# Reshaping an antibody interface against a thioredoxin family protein

The target is a thioredoxin family protein from Domibacillus.

Target sequence: MKTVESILEYTAKPKSALYVYTSMCGTCQVAGKMLDVVEAMNTDVPLQRININYYEEIAHRFEIESVPCLLLFEQSVLKKKIYAFQSVPYIYEEIRSL

Starting antibody Fv, numbered sequentially along each chain: VH: DVQLQESGPSLVKPSQTLSLTCSVTGDSVANDIWSWIRKFPGNRLEYMGFVFSPDYAFYNPSLKSRISITRDTSKNQYYLDLNSVTTEDTATYYCANGVLEYWGQGTLVTVSA VL: DIVLTQSPATLSVTPGNSVSLSCRASQSVSNAVHWYQQKSHESPRLLIKYASTLLSGIPSRFSGSGSGTDFTLSINSVETEDFGMYFCQQSYNDLFTFGGGTKLEIK

The predicted pose of the binder on its target:
């Protein structure tokens, strides 16, 4: 994904997860590793990652207050914003139960 | 409808390895995160760890040198191995999924000479 | 480790009365506290997840509240089937921990 339009097209899928991070963010590195683990599991929900520094319009549109942030969509509707990633079992269950 | 059932010995001698099996029905072992929990005499619950892929498991640091949790997707089972047991490992052992919603019935394991 | 302290250790109640069970965490755990009931010779049964979400099939007389360090399980109009052990559990990190439990018994 390289444009705001392509990101919005992605969120129009039946179900999608969008991970929002920034460079030089220690908590984002931890959250990203948790998502690497979740991606190794078989879920029916696609996951994409964006560096918010290149997509300020996305931050405004979804009212993203901080990073790391995981956004869960159903057919363009934002269903959940997750800032506290808690544990691997938590994130896995949130994604797969979307 | 996910169901879990523990199986294995009810008596293990000190210094041996405690080996338990959890049989899973209603879902594939490959599709979830799978946990072991134990309950000591006196009602204290201890989380032992989870497994979710051949390369990834989490273990309670208090057990880290003695514990292994593995899975076999072809048998739809996952396993607990606890090495070098003592009488302090006497407990009821439960298998459960990753968010601890589905539990097996539990199996009492006594460690005694 | 995140320590969960449950109080009281034992709570005696006459059926029909209401009770509250306390769980306190040694550090903030956001909403990541869950409540279980365990009756004799049974496995734990999840009642409440993420502080306040009642699981399907659990009677509406059960409710949960709290965030951060202080959490409460409430049972409105206790029924005889409610007696047993209650545990809280945190999932704020991968090392899940449990409280020591509260025994709910008939007065």
């Amino acid at each position: 994904m390289k444009t705001v339009e392509s990101i919005l097209e992605y969120t129009a899928k039946p179900k999608s997860a969008l991970y929002v991070y920034t460079s030089m963010c220690g908590t984002c590195q931890v959250a990203g590793k948790m998502l690497d683990v979740v991606e190794a599991m078989n879920t029916d929900v696609p996951l994409q990652r964006i560096n918010i520094n290149y997509y300020e319009e996305i931050a405004h549109r979804f009212e993203i207050e901080s990073v790391p942030c995981l956004l869960l969509f159903e057919q363009s509707v934002l269903k959940k914003k997750i800032y506290a990633f808690q544990s691997v079992p938590y994130i896995y269950e949130e994604i797969r139960s979307l | 409808d996910v169901q879990l059932q523990e199986s294995g010995p009810s008596l293990v001698k000190p210094s041996q390895t405690l080996s338990l099996t959890c049989s899973v029905t209603g879902d594939s072992v490959a599709n979830d995160i799978w946990s072991w929990i134990r309950k000591f005499p006196g009602n204290r619950l201890e989380y032992m760890g989870f497994v979710f892929s051949p390369d990834y498991a989490f273990y309670n640091p208090s057990l880290k040198s003695r514990i292994s949790i593995t899975r076999d997707t072809s048998k739809n089972q996952y396993y607990l191995d606890l090495n070098s047991v003592t009488t302090e490992d006497t407990a009821t052992y439960y298998c459960a999924n990753g968010v601890l919603e589905y539990w097996g019935q539990g199996t009492l394991v006594t460690v005694s000479a | 480790d995140i320590v969960l302290t449950q109080s009281p250790a034992t709570l005696s109640v006459t059926p029909g009365n209401s009770v509250s069970l306390s769980c306190r965490a040694s550090q903030s755990v956001s909403n990541a506290v869950h409540w279980y009931q365990q009756k004799s010779h049974e496995s734990p049964r999840l009642l409440i997840k993420y502080a306040s979400t009642l699981l399907s099939g659990i009677p509406s007389r059960f409710s949960g509240s709290g965030s951060g360090t202080d959490f409460t399980l409430s049972i409105n109009s206790v029924e005889t089937e409610d007696f047993g052990m209650y545990f809280c559990q945190q999932s704020y990190n991968d090392l899940f921990t449990f409280g020591g439990g509260t025994k709910l018994e008939i007065k």

All structures and changes in binding described here are computed predictions, not laboratory measurements.

## Design 1

Changing VL Phe96 to Gln is predicted to weaken binding greatly. In the starting antibody, the first baseline, this CDR-L3 ring rests against target Pro89. With glutamine, no reliable complex emerges, suggesting that a flexible polar side chain cannot replace the aromatic surface.

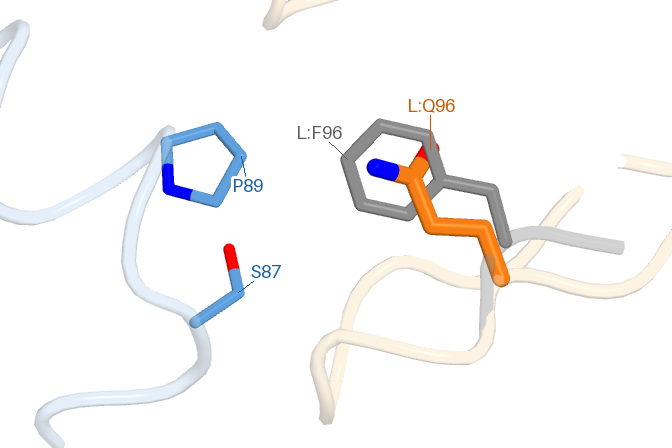
VL Phe96 to Gln near target Ser87 and Pro89, with the old side chain gray, the new one orange and target residues blue. Each close-up shows one of several predicted models, with close polar atoms joined by dashes; the text goes by what most predictions agree on, which may be fewer bonds.

## Design 2

VH Val99 to Leu with VL Ser91 to Gly ranks far higher and becomes the baseline. Leucine, like valine, lies against target Pro89 and Glu93, while VL position 91 still only grazes target Gln86 and Ser87. Leucine may fill space better and glycine may relieve crowding, but this comparison cannot separate them.

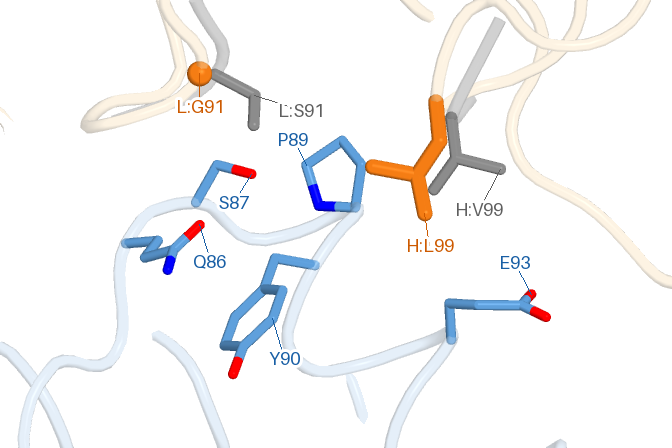
VH Val99 to Leu and VL Ser91 to Gly, with target Gln86, Ser87, Pro89, Tyr90 and Glu93.

## Design 3

With VL Ala32 to Gly, the design ranks far lower. Both residues only brush target Gln86, yet the binding orientation shifts. The alanine methyl may help hold CDR-L1 in shape, whereas glycine allows more backbone freedom.

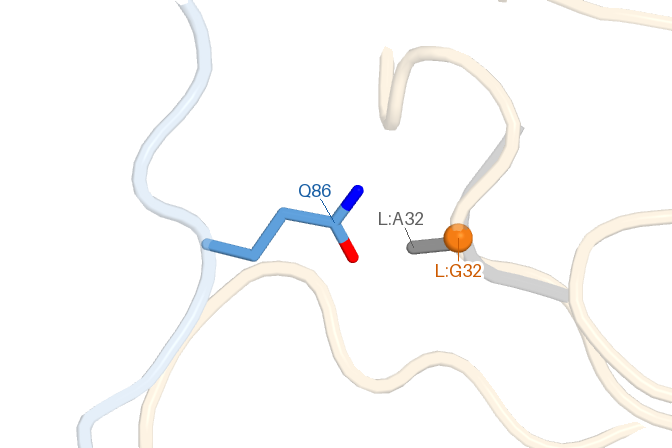
VL Ala32 to Gly beside target Gln86.

## Design 4

Pairing VL Ala32 to Glu with VL Tyr92 to Asn is predicted to weaken binding. Glutamate presses against target Gln86, but the hydrogen bond from VL Asn31 to that residue disappears, perhaps through crowding. Asparagine also gives up a faint contact with target Ser87.

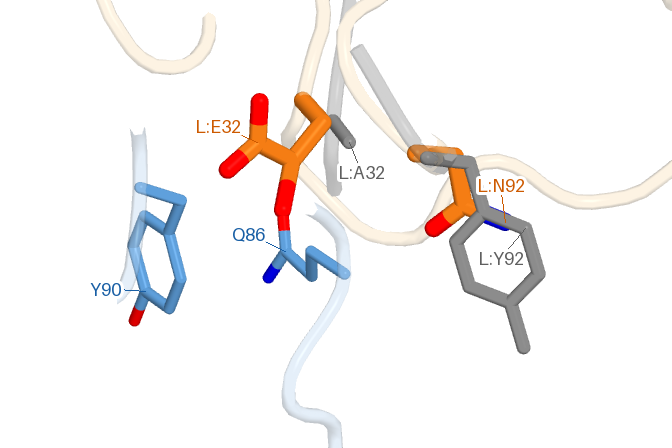
VL Ala32 to Glu and VL Tyr92 to Asn, with target Gln86 and Tyr90.

## Design 5

VH Asp32 to Asn is predicted to strengthen binding and is carried forward. Aspartate forms a salt bridge with target Arg96 but sits near the negatively charged target Glu93. Neutral asparagine only skims target Met41, Tyr92 and Arg96. Removing the repulsion apparently outweighs losing the salt bridge.

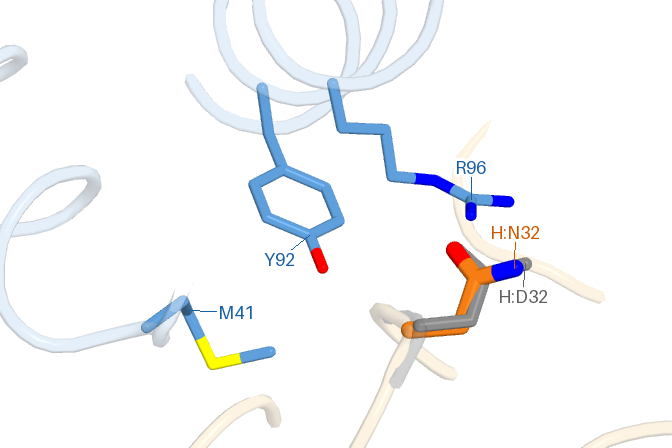
VH Asp32 to Asn, with target Met41, Tyr92 and Arg96.

## Design 6

Together, VH Asp27 to Tyr and VL Tyr92 to Asp leave the ranking essentially unchanged, and neither is kept. The new tyrosine turns a marginal contact with target Arg96 into a hydrogen bond. VL Asp92 hardly reaches target Gln86, while VL Asn93 gains a backbone hydrogen bond to it. Extra hydrogen bonds do not automatically improve a design.

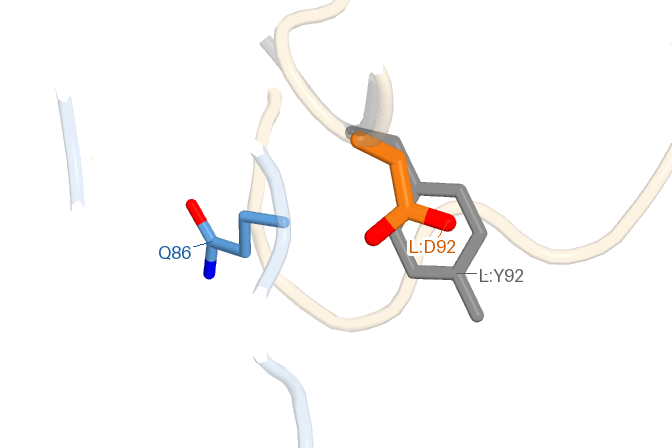
VL Tyr92 to Asp near target Gln86.

## Design 7

Combining VH Phe50 to Ser with VL Asp94 to Phe ranks far lower. In the baseline, VH Phe50 covers target Val88 and Pro89, and VL Asp94 contacts target Ser87 and Val88, hydrogen-bonding to the latter's backbone. The variant has no dependable placement, and either substitution could be responsible.

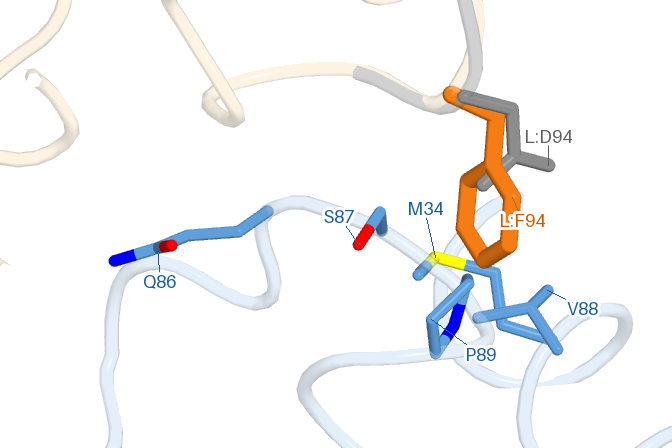
VL Asp94 to Phe, overlaid on the baseline pose, with target Ser87, Val88 and Pro89.

## Design 8

VL Gly91 to Arg is predicted to weaken binding sharply. Both residues scarcely meet target Gln86 and Ser87, so direct contacts do not explain the drop. A long, charged side chain may be hard to accommodate among the antibody's own loops.

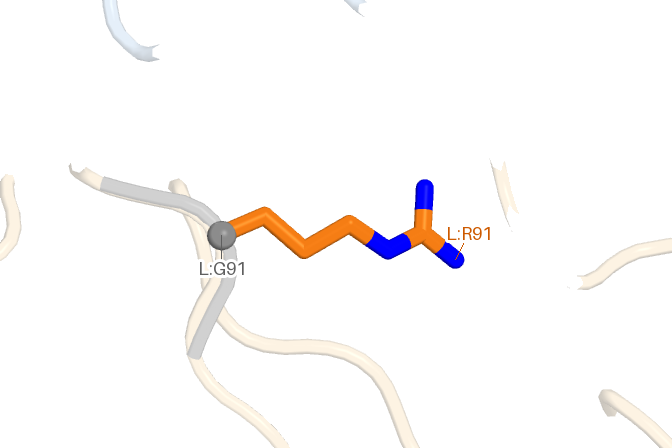
VL Gly91 to Arg, with no target residue close enough to be drawn.

## Design 9

The design carrying VH Asn31 to Glu and VL Tyr50 to Ser ranks lower. The backbone hydrogen bond from VH position 31 to target Tyr92 survives, but serine loses the ring's packing against target Tyr90. VL Asn31 also loses its hydrogen bond to target Gln86, and a new one between VH Asn32 and target Arg96 apparently does not compensate.

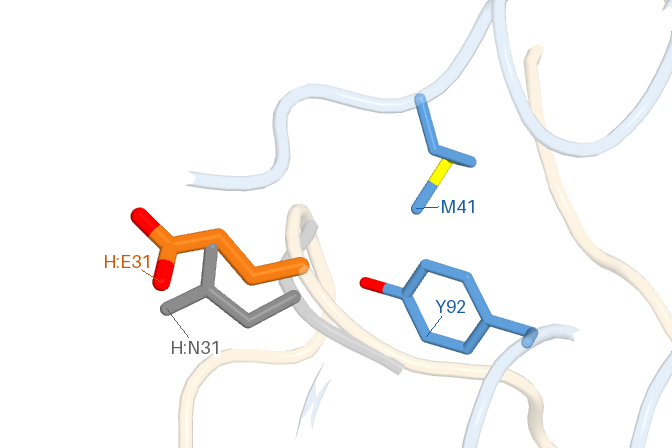
VH Asn31 to Glu, with target Met41 and Tyr92.

## Design 10

VH Tyr56 to Phe plus VL Phe96 to Met ranks far lower. VH Phe56 keeps contact with target Val37 and adds Ala40, whereas methionine replaces packing against target Ser87 with glancing contacts there and at Pro89. Design 1 makes the missing VL ring the likelier cause, though it is not isolated here.

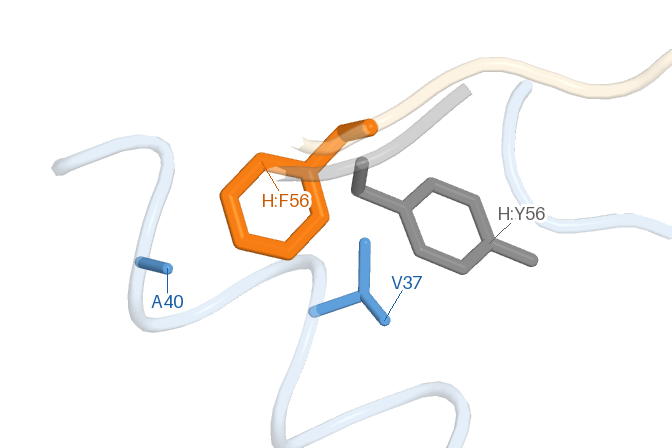
VH Tyr56 to Phe beside target Val37 and Ala40.

## Design 11

Reverting VL Gly91 to Ser is predicted to weaken binding. Contacts with target Gln86 and Ser87 stay marginal, and VL Phe96 even gains packing against target Pro89, so contacts do not account for the result. The reversion isolates a benefit of glycine, possibly from its size or backbone flexibility.

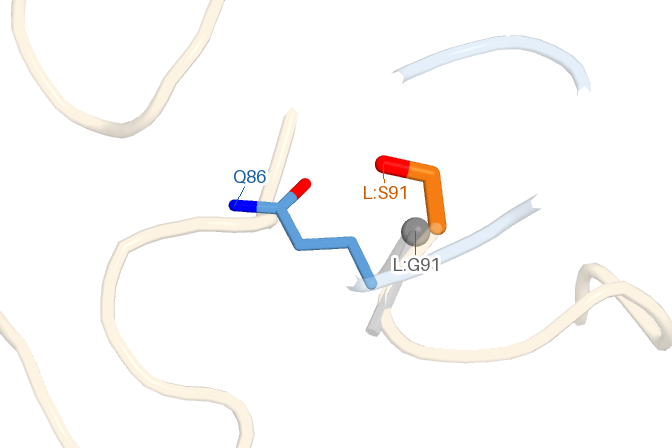
VL Gly91 to Ser near target Gln86.

## Design 12

On its own, VL Asp94 to Phe ranks far lower. Phenylalanine cannot reproduce aspartate's hydrogen bond to the target Val88 backbone, and the antibody finds no convincing position. That bond may be an anchor. This substitution suffices for a drop like that in Design 7, leaving the effect of VH Ser50 unknown.

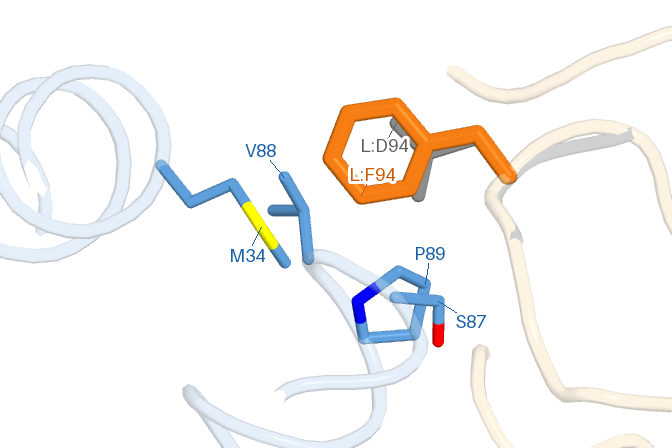
VL Asp94 to Phe, superimposed on the baseline pose, with target Met34, Ser87, Val88 and Pro89.

## Design 13

VL Phe96 to Tyr ranks about level with the baseline and is not retained. Tyrosine preserves the packing against target Ser87 and adds a hydrogen bond to it. The shared ring seems to matter more than the hydroxyl.

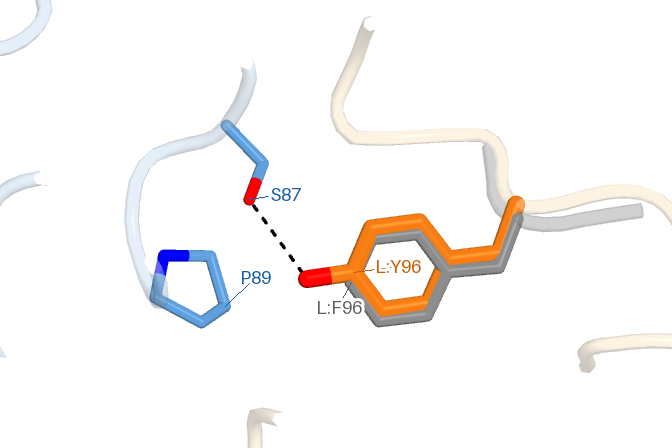
VL Phe96 to Tyr, with target Ser87 and Pro89.

## Design 14

VH Phe52 to Ser with VL Tyr92 to Asn is predicted to strengthen binding, and both enter the baseline. Serine keeps contact with target Met41 but loses Val37, while asparagine only brushes target Gln86. Elsewhere, VH Ile33 gains packing against target Met41, VL Phe96 settles against target Pro89, and VL Asn93 forms a backbone hydrogen bond with target Gln86. Smaller side chains may let neighbours fit more closely, although neither substitution can take the credit alone.

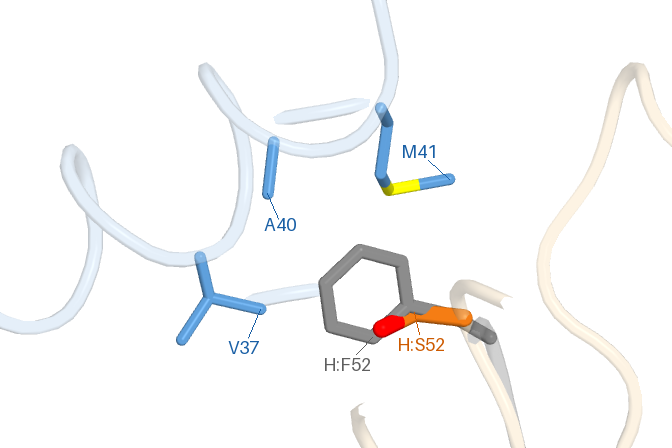
VH Phe52 to Ser, with target Val37, Ala40 and Met41.

## Design 15

With VH Asn31 to Met and VL Asp94 to Trp, the design ranks far lower. The hydrogen bonds from these positions to target Tyr92 and Val88 vanish, and the antibody shifts. Methionine now meets target Asn42, Thr43 and Asp44, and tryptophan lies across target Met41, Val88, Pro89 and Tyr92. Despite new polar contacts elsewhere, VH Ile33 and VH Phe50 lose their hold on target Val88, perhaps displaced by the bulky ring.

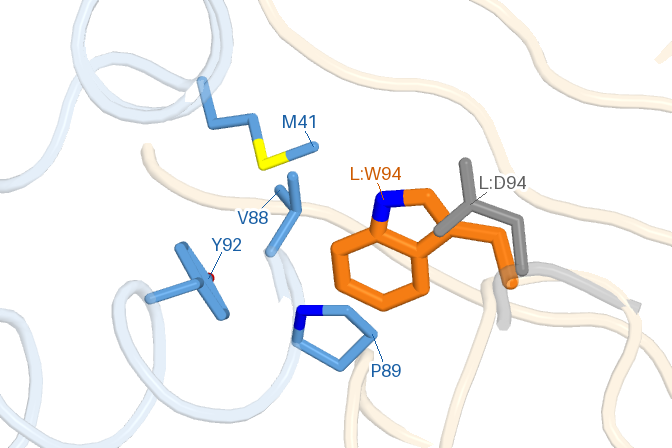
VL Asp94 to Trp, with the old binder laid onto the new pose beside target Met41, Val88, Pro89 and Tyr92.

## Design 16

Changing VH Ile33 to Leu makes little difference to predicted binding, so isoleucine stays. Leucine loses contact with target Val88 but still covers target Met41, Pro89 and Tyr92. This hydrophobic patch appears to accept either branching pattern.

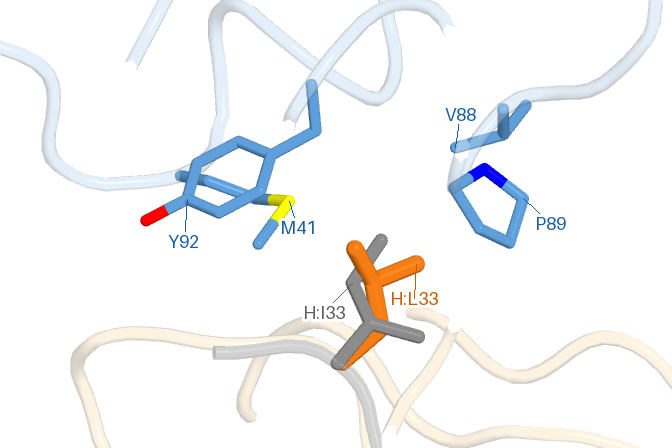
VH Ile33 to Leu among target Met41, Val88, Pro89 and Tyr92.

## Design 17

VL Tyr50 to Phe together with VL Asp94 to Leu is predicted to weaken binding greatly. No trustworthy arrangement emerges. Phenylalanine retains a ring that could meet target Tyr90, but leucine's side chain cannot hydrogen-bond to the target Val88 backbone. Given Design 12, losing aspartate is the more plausible cause.

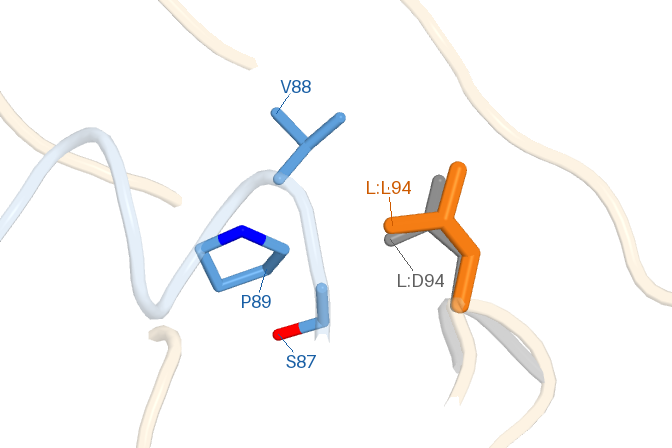
VL Asp94 to Leu, placed on the baseline pose, with target Ser87, Val88 and Pro89.

## Design 18

The combination of VL Gly91 to Gln and VL Asn93 to Arg ranks lower. Arginine preserves the backbone hydrogen bond with target Gln86, and glutamine, like glycine, only grazes target Gln86 and Ser87. These contacts offer no explanation, but the result fits the earlier preference for VL Gly91.

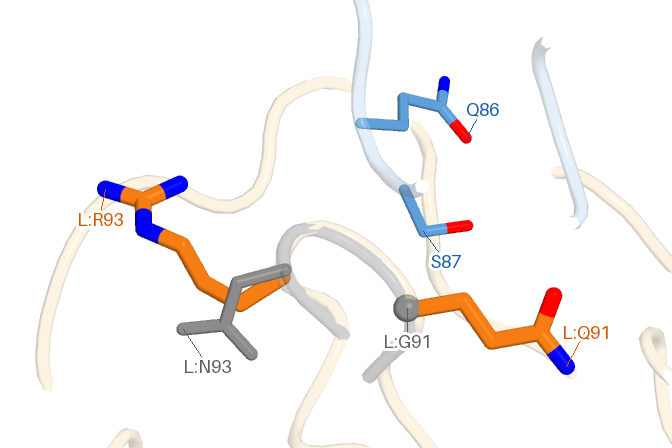
VL Asn93 to Arg and VL Gly91 to Gln, with target Gln86 and Ser87.

## What this target wants from a binder

Design 14 is the best overall, ranking far higher than the start with a confidently predicted interface. It carries VH Asp32 to Asn, VH Phe52 to Ser, VH Val99 to Leu, VL Ser91 to Gly and VL Tyr92 to Asn.

Final sequence: VH: DVQLQESGPSLVKPSQTLSLTCSVTGDSVANNIWSWIRKFPGNRLEYMGFVSSPDYAFYNPSLKSRISITRDTSKNQYYLDLNSVTTEDTATYYCANGLLEYWGQGTLVTVSA VL: DIVLTQSPATLSVTPGNSVSLSCRASQSVSNAVHWYQQKSHESPRLLIKYASTLLSGIPSRFSGSGSGTDFTLSINSVETEDFGMYFCQQGNNDLFTFGGGTKLEIK

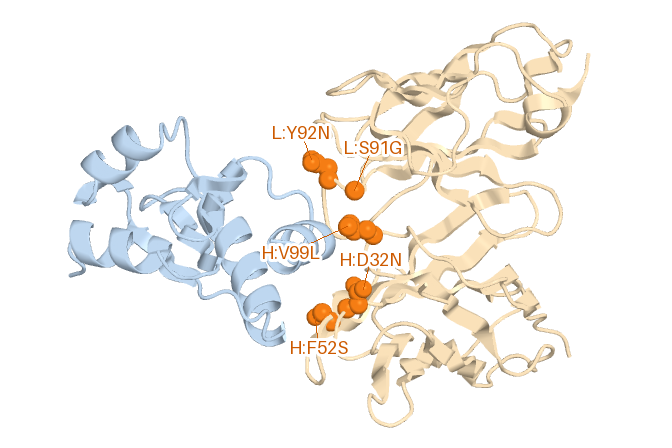
The whole final complex, with the target pale blue, the binder pale orange and side chains that differ from the start as orange spheres.

The predictions favor hydrophobic cover over target Met41, Val88, Pro89 and Tyr90, supplied by VH Ile33, VH Phe50, VH Leu99, VL Tyr50 and VL Phe96. Leucine serves about equally at VH position 33, as does tyrosine at VL position 96. Polar contacts border this patch: VL Asp94 bonds to the target Val88 backbone, VL Asn31 and the VL Asn93 backbone to target Gln86, and the VH Asn31 backbone to target Tyr92.

Positions with little direct contact also count. The predictions prefer glycine at VL 91, alanine at VL 32, and neutral asparagine over aspartate at VH 32, near target Glu93. They disfavor hydrophobic replacements for VL Asp94, loss of the ring at VL 96, and added bulk at VL 91.